The target is TssJ, a type VI secretion system lipoprotein from Chromatiaceae.

Target sequence: MPVSARRRQILTGLIALPAVLAAACGKKPEVRPAPPPDKPPPKLSVEIRADGNANRGPSGKGLPVVVRVYTLKSAGVFNTSDFYSLFDKDAAVLGADLIARDEMTLAPGQSLPLERGLNAGAGYLGVVAAFRDIDHSLWREALRLNPGVDNRVLIEVGASKVSIRHQ

Starting minibinder sequence: QEEDEDYRRIEREVRKLIAELKRELREARERGESDEAIDALLARFYVKLQRLFYENRPKLSDRERRKFKQIMDDFFLLR

The two are predicted to dock like this:
Amino acid sequence: MPVSARRRQILTGLIALPAVLAAACGKKPEVRPAPPPDKPPPKLSVEIRADGNANRGPSGKGLPVVVRVYTLKSAGVFNTSDFYSLFDKDAAVLGADLIARDEMTLAPGQSLPLERGLNAGAGYLGVVAAFRDIDHSLWREALRLNPGVDNRVLIEVGASKVSIRHQ
Amino acid sequence: QEEDEDYRRIEREVRKLIAELKRELREARERGESDEAIDALLARFYVKLQRLFYENRPKLSDRERRKFKQIMDDFFLLR
Repeated sequence: MPVSARRRQILTGLIALPAVLAAACGKKPEVRPAPPPDKPPPKLSVEIRADGNANRGPSGKGLPVVVRVYTLKSAGVFNTSDFYSLFDKDAAVLGADLIARDEMTLAPGQSLPLERGLNAGAGYLGVVAAFRDIDHSLWREALRLNPGVDNRVLIEVGASKVSIRHQ
Repeated sequence: QEEDEDYRRIEREVRKLIAELKRELREARERGESDEAIDALLARFYVKLQRLFYENRPKLSDRERRKFKQIMDDFFLLR
């Protein structure tokens, strides 16, 4: 997809393939196609809230800010990557850690929801905010998720700091 | 005052980004897109500008970095 508006739909979760089923003959007790899930996965509910002075500009007024939320198996690579490598090449940098990716832009004072099923293997959320002054901002944070249960999460975007916590 | 050829090359790239942004803003306004869509457009182009600064920052003098930072500070006035 050549247009940036379509980036929000990069879905890198493992997709259960239909069984290619060997209806079969030959009993291989350990090799079956993955069955479809018996129950829907737990929910992940995120509120992303930008302060009135979010991404504060030189006049003191808030500015619009791009926010990305990553669903990750592990947070080590996320926590040690530099901003531009991560922001420009997130799939390559995060590799197998990357389960899902969501991007939104918030105006100062805006709140947006993000709701989805919690993917199997989801260990962390990582948030990145593209602040105007990356060098003097706390532009990322990761949060360990509670596996197997619903997770409710708050992301707050301040003047130069993004934070993430359980609600 | 002396000018760095690296800075002039980067300045040309900034001018190209701003020209593209202005075209896209005009088109978005002609389509009647919301204030949120306009803000999203500005924010996306700002990240491209930040990348240019970050990638070229070691090649720039302190004076040139301040000039670039002023361009970045004024960017949202293009709204």

The structures and binding effects described here all come from computation, and none has been measured.

Trial 1 makes two substitutions in the binder's second helix, p.Asp39Met/p.Tyr54Met. Asp39 rests against the target's Pro64, and Tyr54 against the target's Tyr84. The pair ranks far worse than the starting design, which remains our baseline. The variant cannot be placed reliably on the target, so we have no new contacts to inspect. Losing a charge at one site or a ring at the other could matter, but we cannot separate the two.

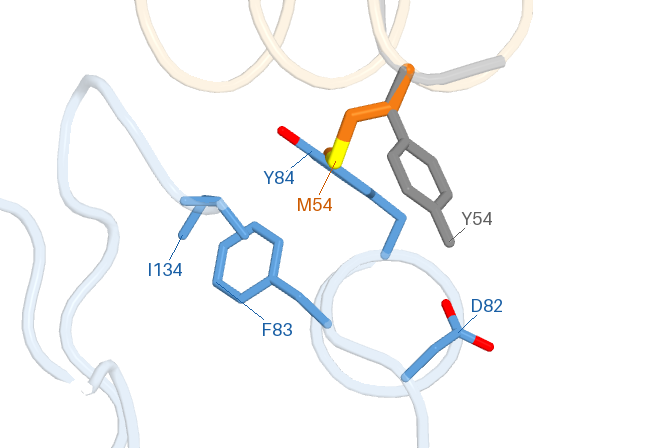
The p.Tyr54Met variant is laid onto the earlier pose near target Asp82, Phe83, Tyr84 and Ile134, with the old side chain gray, the new one orange and target residues blue. Throughout, dashed lines are the polar contacts of just the one model drawn; the text follows the consensus of the predictions, so the two can differ.

Trial 2, p.Glu36Leu/p.Ala43Ser, stays on the same helix. Glu36 only grazes the target's Gln110, while Ala43 sits against its Pro64. Together the substitutions are expected to reduce affinity. Again the binding pose is uncertain. A serine hydroxyl may be a poor neighbor for a nonpolar proline ring, though the leucine could equally be responsible.

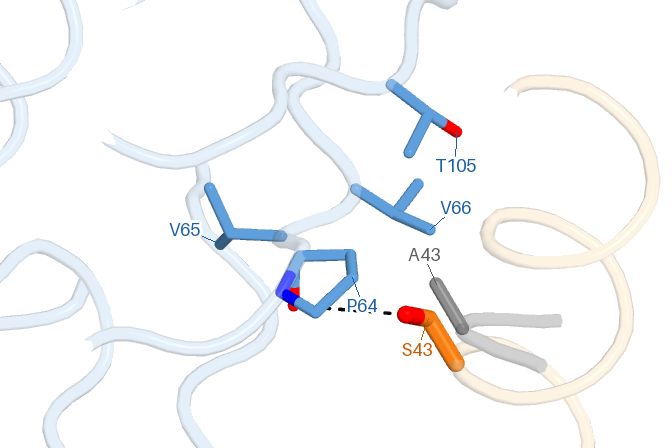
The p.Ala43Ser substitution is shown with target Pro64, Val65, Val66 and Thr105.

In trial 3 we have p.Arg51Tyr/p.Asp73Gln. The binder's Arg51 lies against Tyr84 and forms a salt bridge with Asp88, both in a helical part of the target. Asp73, on the binder's third helix, touches the target's Pro58 and forms a salt bridge with its Arg132. This variant ranks far worse, and no dependable pose emerges. Both replacements are neutral, so the loss of charge pairing is a plausible cause, though we cannot assign it to either site.

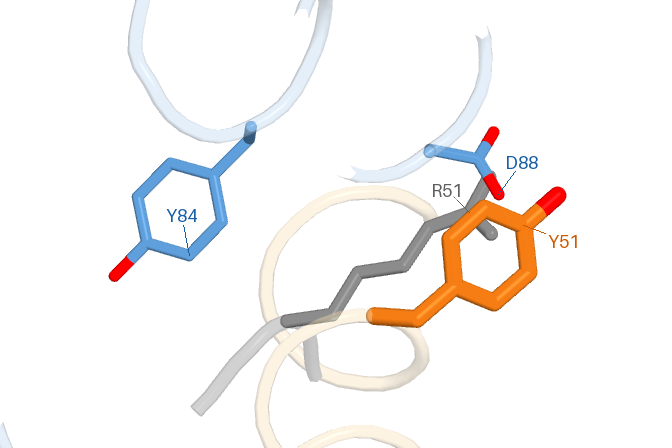
The p.Arg51Tyr substitution appears beside target Tyr84 and Asp88.

Trial 4 changes one of those positions alone, with p.Arg51Asn replacing the arginine that reaches target Tyr84 and Asp88. A large reduction in affinity is expected. The pose is too uncertain to read, but asparagine is short and uncharged, so it probably can neither cover the tyrosine ring nor pair with the aspartate as arginine does.

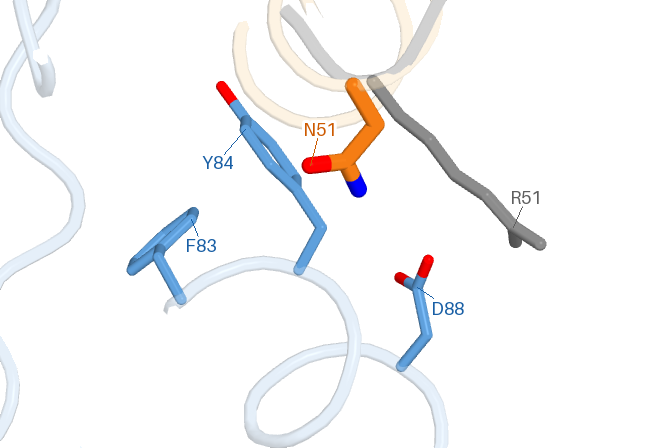
The p.Arg51Asn variant is laid onto the earlier pose near target Phe83, Tyr84 and Asp88.

Trial 5 is p.Arg44Glu, a charge reversal in the second helix, at a residue that just brushes the target's Val66. The design ranks far worse and has no trustworthy placement on the target. So light a contact does not explain so large an effect. Repulsion from an acidic target residue is one possibility.

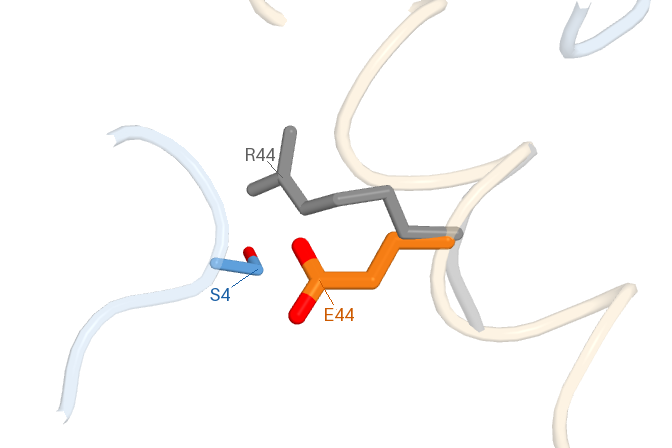
The p.Arg44Glu variant is laid onto the earlier pose, with target Ser4 drawn.

Trial 6 combines p.Ala43Val/p.Tyr54His, at the binder positions touching target Pro64 and Tyr84, respectively. This pair is expected to enhance affinity greatly, and it becomes the baseline. Val43 keeps the Pro64 contact and also reaches Val66 on a target strand, while His54 stays against Tyr84. Nearby, the binder's Gln50 gives up its hydrogen bond to the backbone of Arg132 for one to the backbone of Ile134, and now nestles against that residue too. Valine may fill a nonpolar space that alanine leaves open, and the smaller ring at 54 may let the helix settle differently. The credit belongs to the pair, since neither is tested alone.

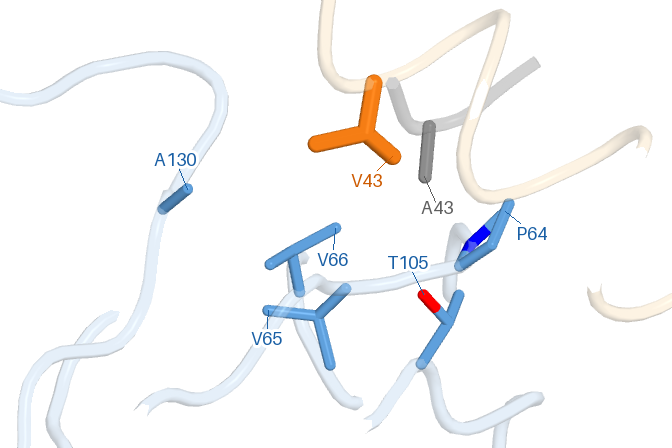
The p.Ala43Val substitution is shown among target Pro64, Val65, Val66, Thr105 and Ala130.

Trial 7 moves to the third helix with p.Arg65Lys, where the arginine has no lasting contact with the target. The variant ranks about the same, and the baseline stands. Lysine makes no stable contact either, and keeping the charge at a site outside the interface presumably disturbs little.

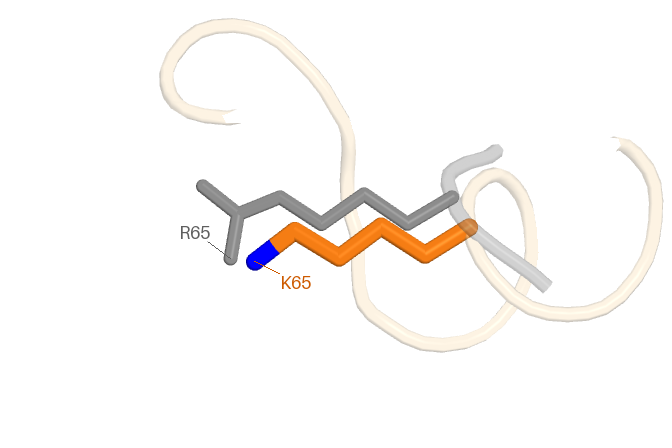
The p.Arg65Lys substitution is shown with no target residue close enough to draw.

For trial 8, the substitution is p.Arg44Ile. In the current baseline, Arg44 forms a salt bridge with Glu103 on a target strand. Affinity is expected to fall sharply. Isoleucine finds the target's Phe87 but has no polar group to offer Glu103, which suggests that a hydrophobic contact alone cannot make up for the lost pairing.

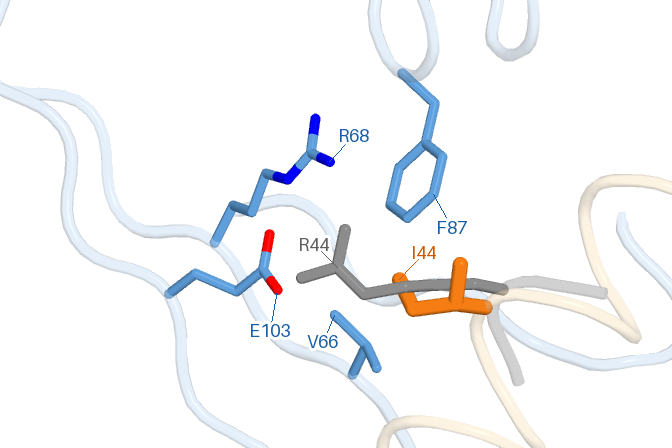
The p.Arg44Ile substitution is shown with target Val66, Arg68, Phe87 and Glu103.

Trial 9, p.Arg51Thr, returns to the binder arginine that lies along Tyr84 and pairs with Asp88. It ranks worse than the baseline. Threonine only skims Tyr84, and the salt bridge is gone. The binder's Gln50 also shifts, leaving Tyr84 and Ile134 to touch Arg132 and bond to its backbone. As with asparagine, a short neutral side chain seems to lack the reach and charge that suit this site.

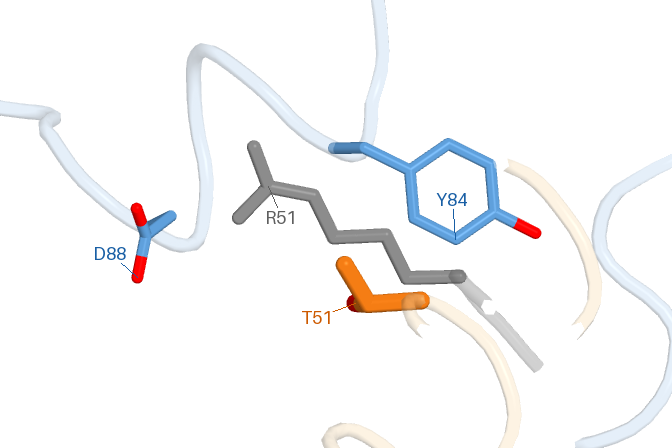
The p.Arg51Thr substitution appears beside target Tyr84 and Asp88.

Trial 10 pairs p.Val43Tyr/p.Tyr46Asp, about a turn apart on the second helix. Val43 touches target Pro64 and Val66, while Tyr46 leans on the target's loop residue Arg132 and hydrogen bonds to its backbone. The combination is expected to reduce affinity greatly. The binder adopts a different pose, with Tyr43 against Pro64, Ala107 and Pro108, and Asp46 in faint contact with Leu63 and Pro64. Tyrosine may be too bulky for valine's space, or aspartate too short to hold the loop, or both.

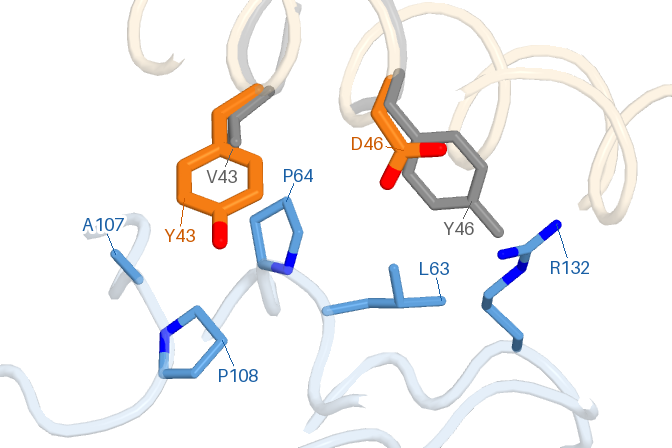
For p.Val43Tyr/p.Tyr46Asp, the old binder is laid onto the new pose near target Leu63, Pro64, Ala107, Pro108 and Arg132.

In trial 11, p.Tyr46Glu alone replaces the tyrosine that engages both Arg132 and its backbone. The result ranks worse. We might imagine glutamate pairing with that arginine, but it makes no persistent contact with the target. The binder's Val47 gains a contact with Phe83 and Gln50 bonds to the Arg132 backbone, yet Ala40 leaves Thr105, Phe76 leaves Pro64, and the binder's Lys69 comes near the like charge of Arg132. An opposite charge is apparently no substitute for tyrosine's ring and hydroxyl.

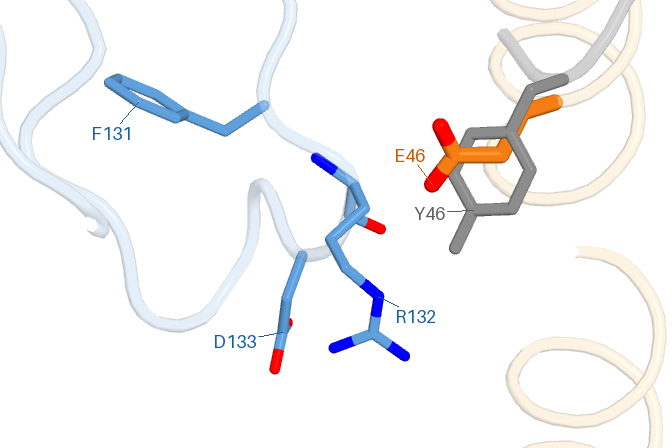
The p.Tyr46Glu substitution is shown with target Phe131, Arg132 and Asp133.

Trial 12 tests p.Asp73Ile, at the third-helix residue that touches target Pro58 and pairs with Arg132. Here the expected reduction in affinity is large. Isoleucine still meets Pro58, but the salt bridge disappears and the pose shifts. The binder's Phe76 loses Pro64, while Gln50 gains contact with Arg132 and a bond to its backbone. The aspartate's charge may help hold this helix in position.

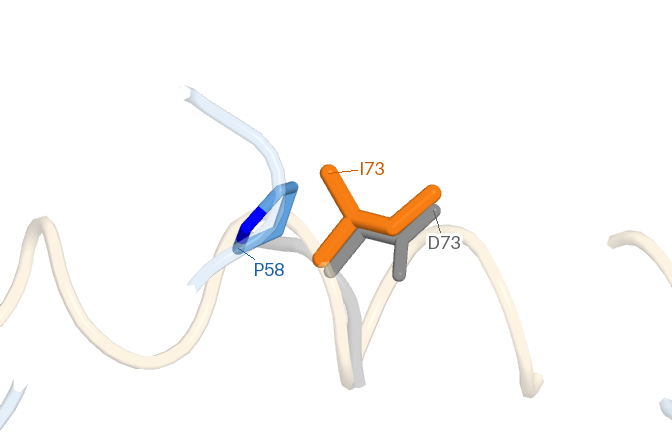
For p.Asp73Ile, the old binder is laid onto the new pose near target Pro58.

Trial 13, p.Asp73Thr, puts a small polar residue in place of that same partner of Pro58 and Arg132. It ranks far worse than the baseline. Threonine keeps the Pro58 contact without the salt bridge, and the binder's Gln50 lets go of Ile134 to bond with the Arg132 backbone. Since a nonpolar and a polar replacement both retain the proline contact and both fall behind, the negative charge is probably what matters.

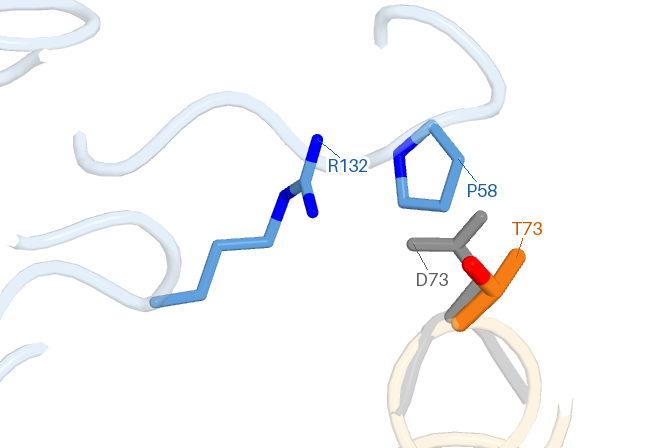
The p.Asp73Thr substitution appears with target Pro58 and Arg132.

With trial 14, p.Tyr46Ile, a branched hydrocarbon replaces the ring that rests on Arg132 and bonds to its backbone. This is expected to reduce affinity by a wide margin. Isoleucine still touches Arg132 but cannot make the hydrogen bond. Gln50 now touches that arginine and bonds to its backbone, Phe76 trades target Pro64 for Pro58, and Ala40 loses target Thr105. Tyrosine likely contributes through shape and hydrogen bonding together, although the contacts do not explain why isoleucine fares worse than glutamate.

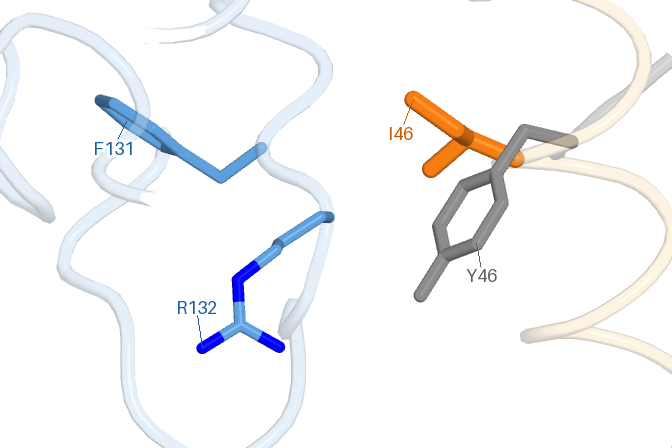
The p.Tyr46Ile substitution is shown beside target Phe131 and Arg132.

Trial 15 is p.Val47Phe/p.His54Val, both on the second helix. Val47 sits against the target's Phe87, and His54 against its Tyr84. The pair ranks far worse. Phe47 spreads across Phe83, Phe87 and Ala130, and Val54 still touches Tyr84. However, the binder's Gln50 loses its hydrogen bonds to the backbones of Phe131 and Ile134, along with its packing against Ile134. The added bulk at 47 may push Gln50 off the loop, or losing the ring at 54 may unsettle it. A broader hydrophobic contact evidently does not guarantee a better design.

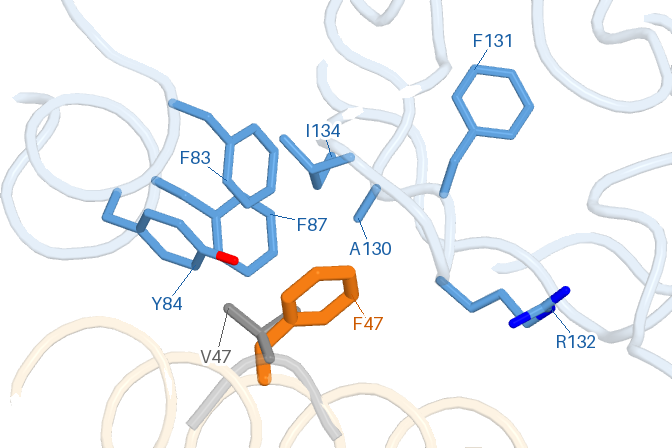
The p.Val47Phe substitution is shown among target Phe83, Tyr84, Phe87, Ala130, Phe131, Arg132 and Ile134.

Trial 16 brings p.Arg44Gln to the binder's salt-bridge partner for Glu103. We expect a steep drop in affinity. Glutamine can donate hydrogen bonds, but here it makes only glancing contact with Glu103. Being polar seems insufficient unless the side chain actually engages that carboxylate.

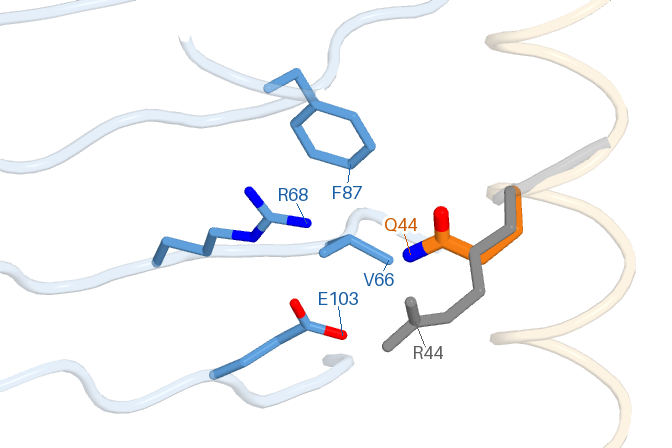
The p.Arg44Gln substitution is shown with target Val66, Arg68, Phe87 and Glu103.

In trial 17, p.Arg44His replaces the same arginine, again paired with Glu103 in the baseline. The variant ranks far better and becomes the new baseline. Histidine hydrogen bonds to Glu103 and also rests against the target's Phe87. Its compact, polar ring appears to serve both neighbors at once, whereas isoleucine reaches only the phenylalanine and glutamine holds neither firmly. A salt bridge is therefore not essential here, and a need to satisfy Glu103 would also fit the poor showing of glutamate at this position.

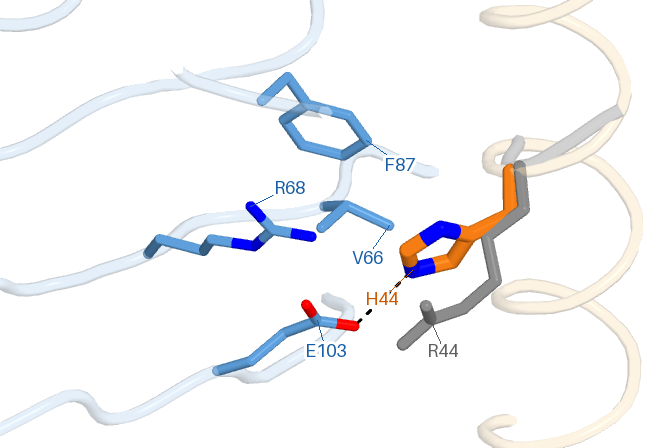
The p.Arg44His substitution is shown with target Val66, Arg68, Phe87 and Glu103.

That design is the best overall. It carries p.Ala43Val/p.Arg44His/p.Tyr54His, ranks far better than the starting design, and has a confidently predicted interface.

Final minibinder sequence: QEEDEDYRRIEREVRKLIAELKRELREARERGESDEAIDALLVHFYVKLQRLFHENRPKLSDRERRKFKQIMDDFFLLR

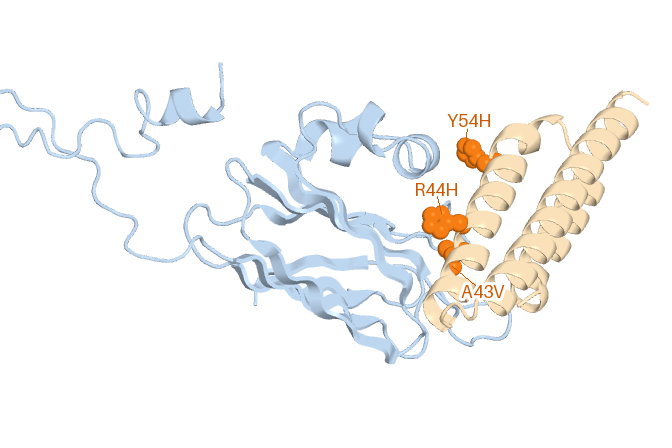
The whole final complex shows the target in pale blue and the binder in pale orange, with side chains that differ from the start as orange spheres.

So what does TssJ want from a binder? Along the second helix, the predictions favor histidine at 44, bonding to target Glu103 while touching Phe87, and a long, positive arginine at 51, spanning Tyr84 and Asp88. They favor tyrosine at 46 against Arg132 and its backbone. The leading designs also have Gln50 bonded to the backbones of Phe131 and Ile134, though that residue is never substituted.

Modest nonpolar side chains appear to suit positions 43 and 47, with one valine against target Pro64 and Val66 and the other against Tyr84 and Phe87. Histidine at 54 also meets Tyr84. The evidence for these preferences comes only from paired substitutions. At the edge of the modelled interface, the binder's Glu36 and Ala40 meet Thr105, and Asp39 meets Pro64.

On the third helix, the predictions favor a negative charge at 73 to pair with target Arg132, with Phe76 lying against Leu63 and Pro64, while position 65 accepts either arginine or lysine. They disfavor neutral replacements at 51 and 73, glutamate or isoleucine at 46, and glutamate, isoleucine or glutamine at 44. More tentatively, they also disfavor large aromatic rings at 43 and 47, where added bulk may displace the contacts around it.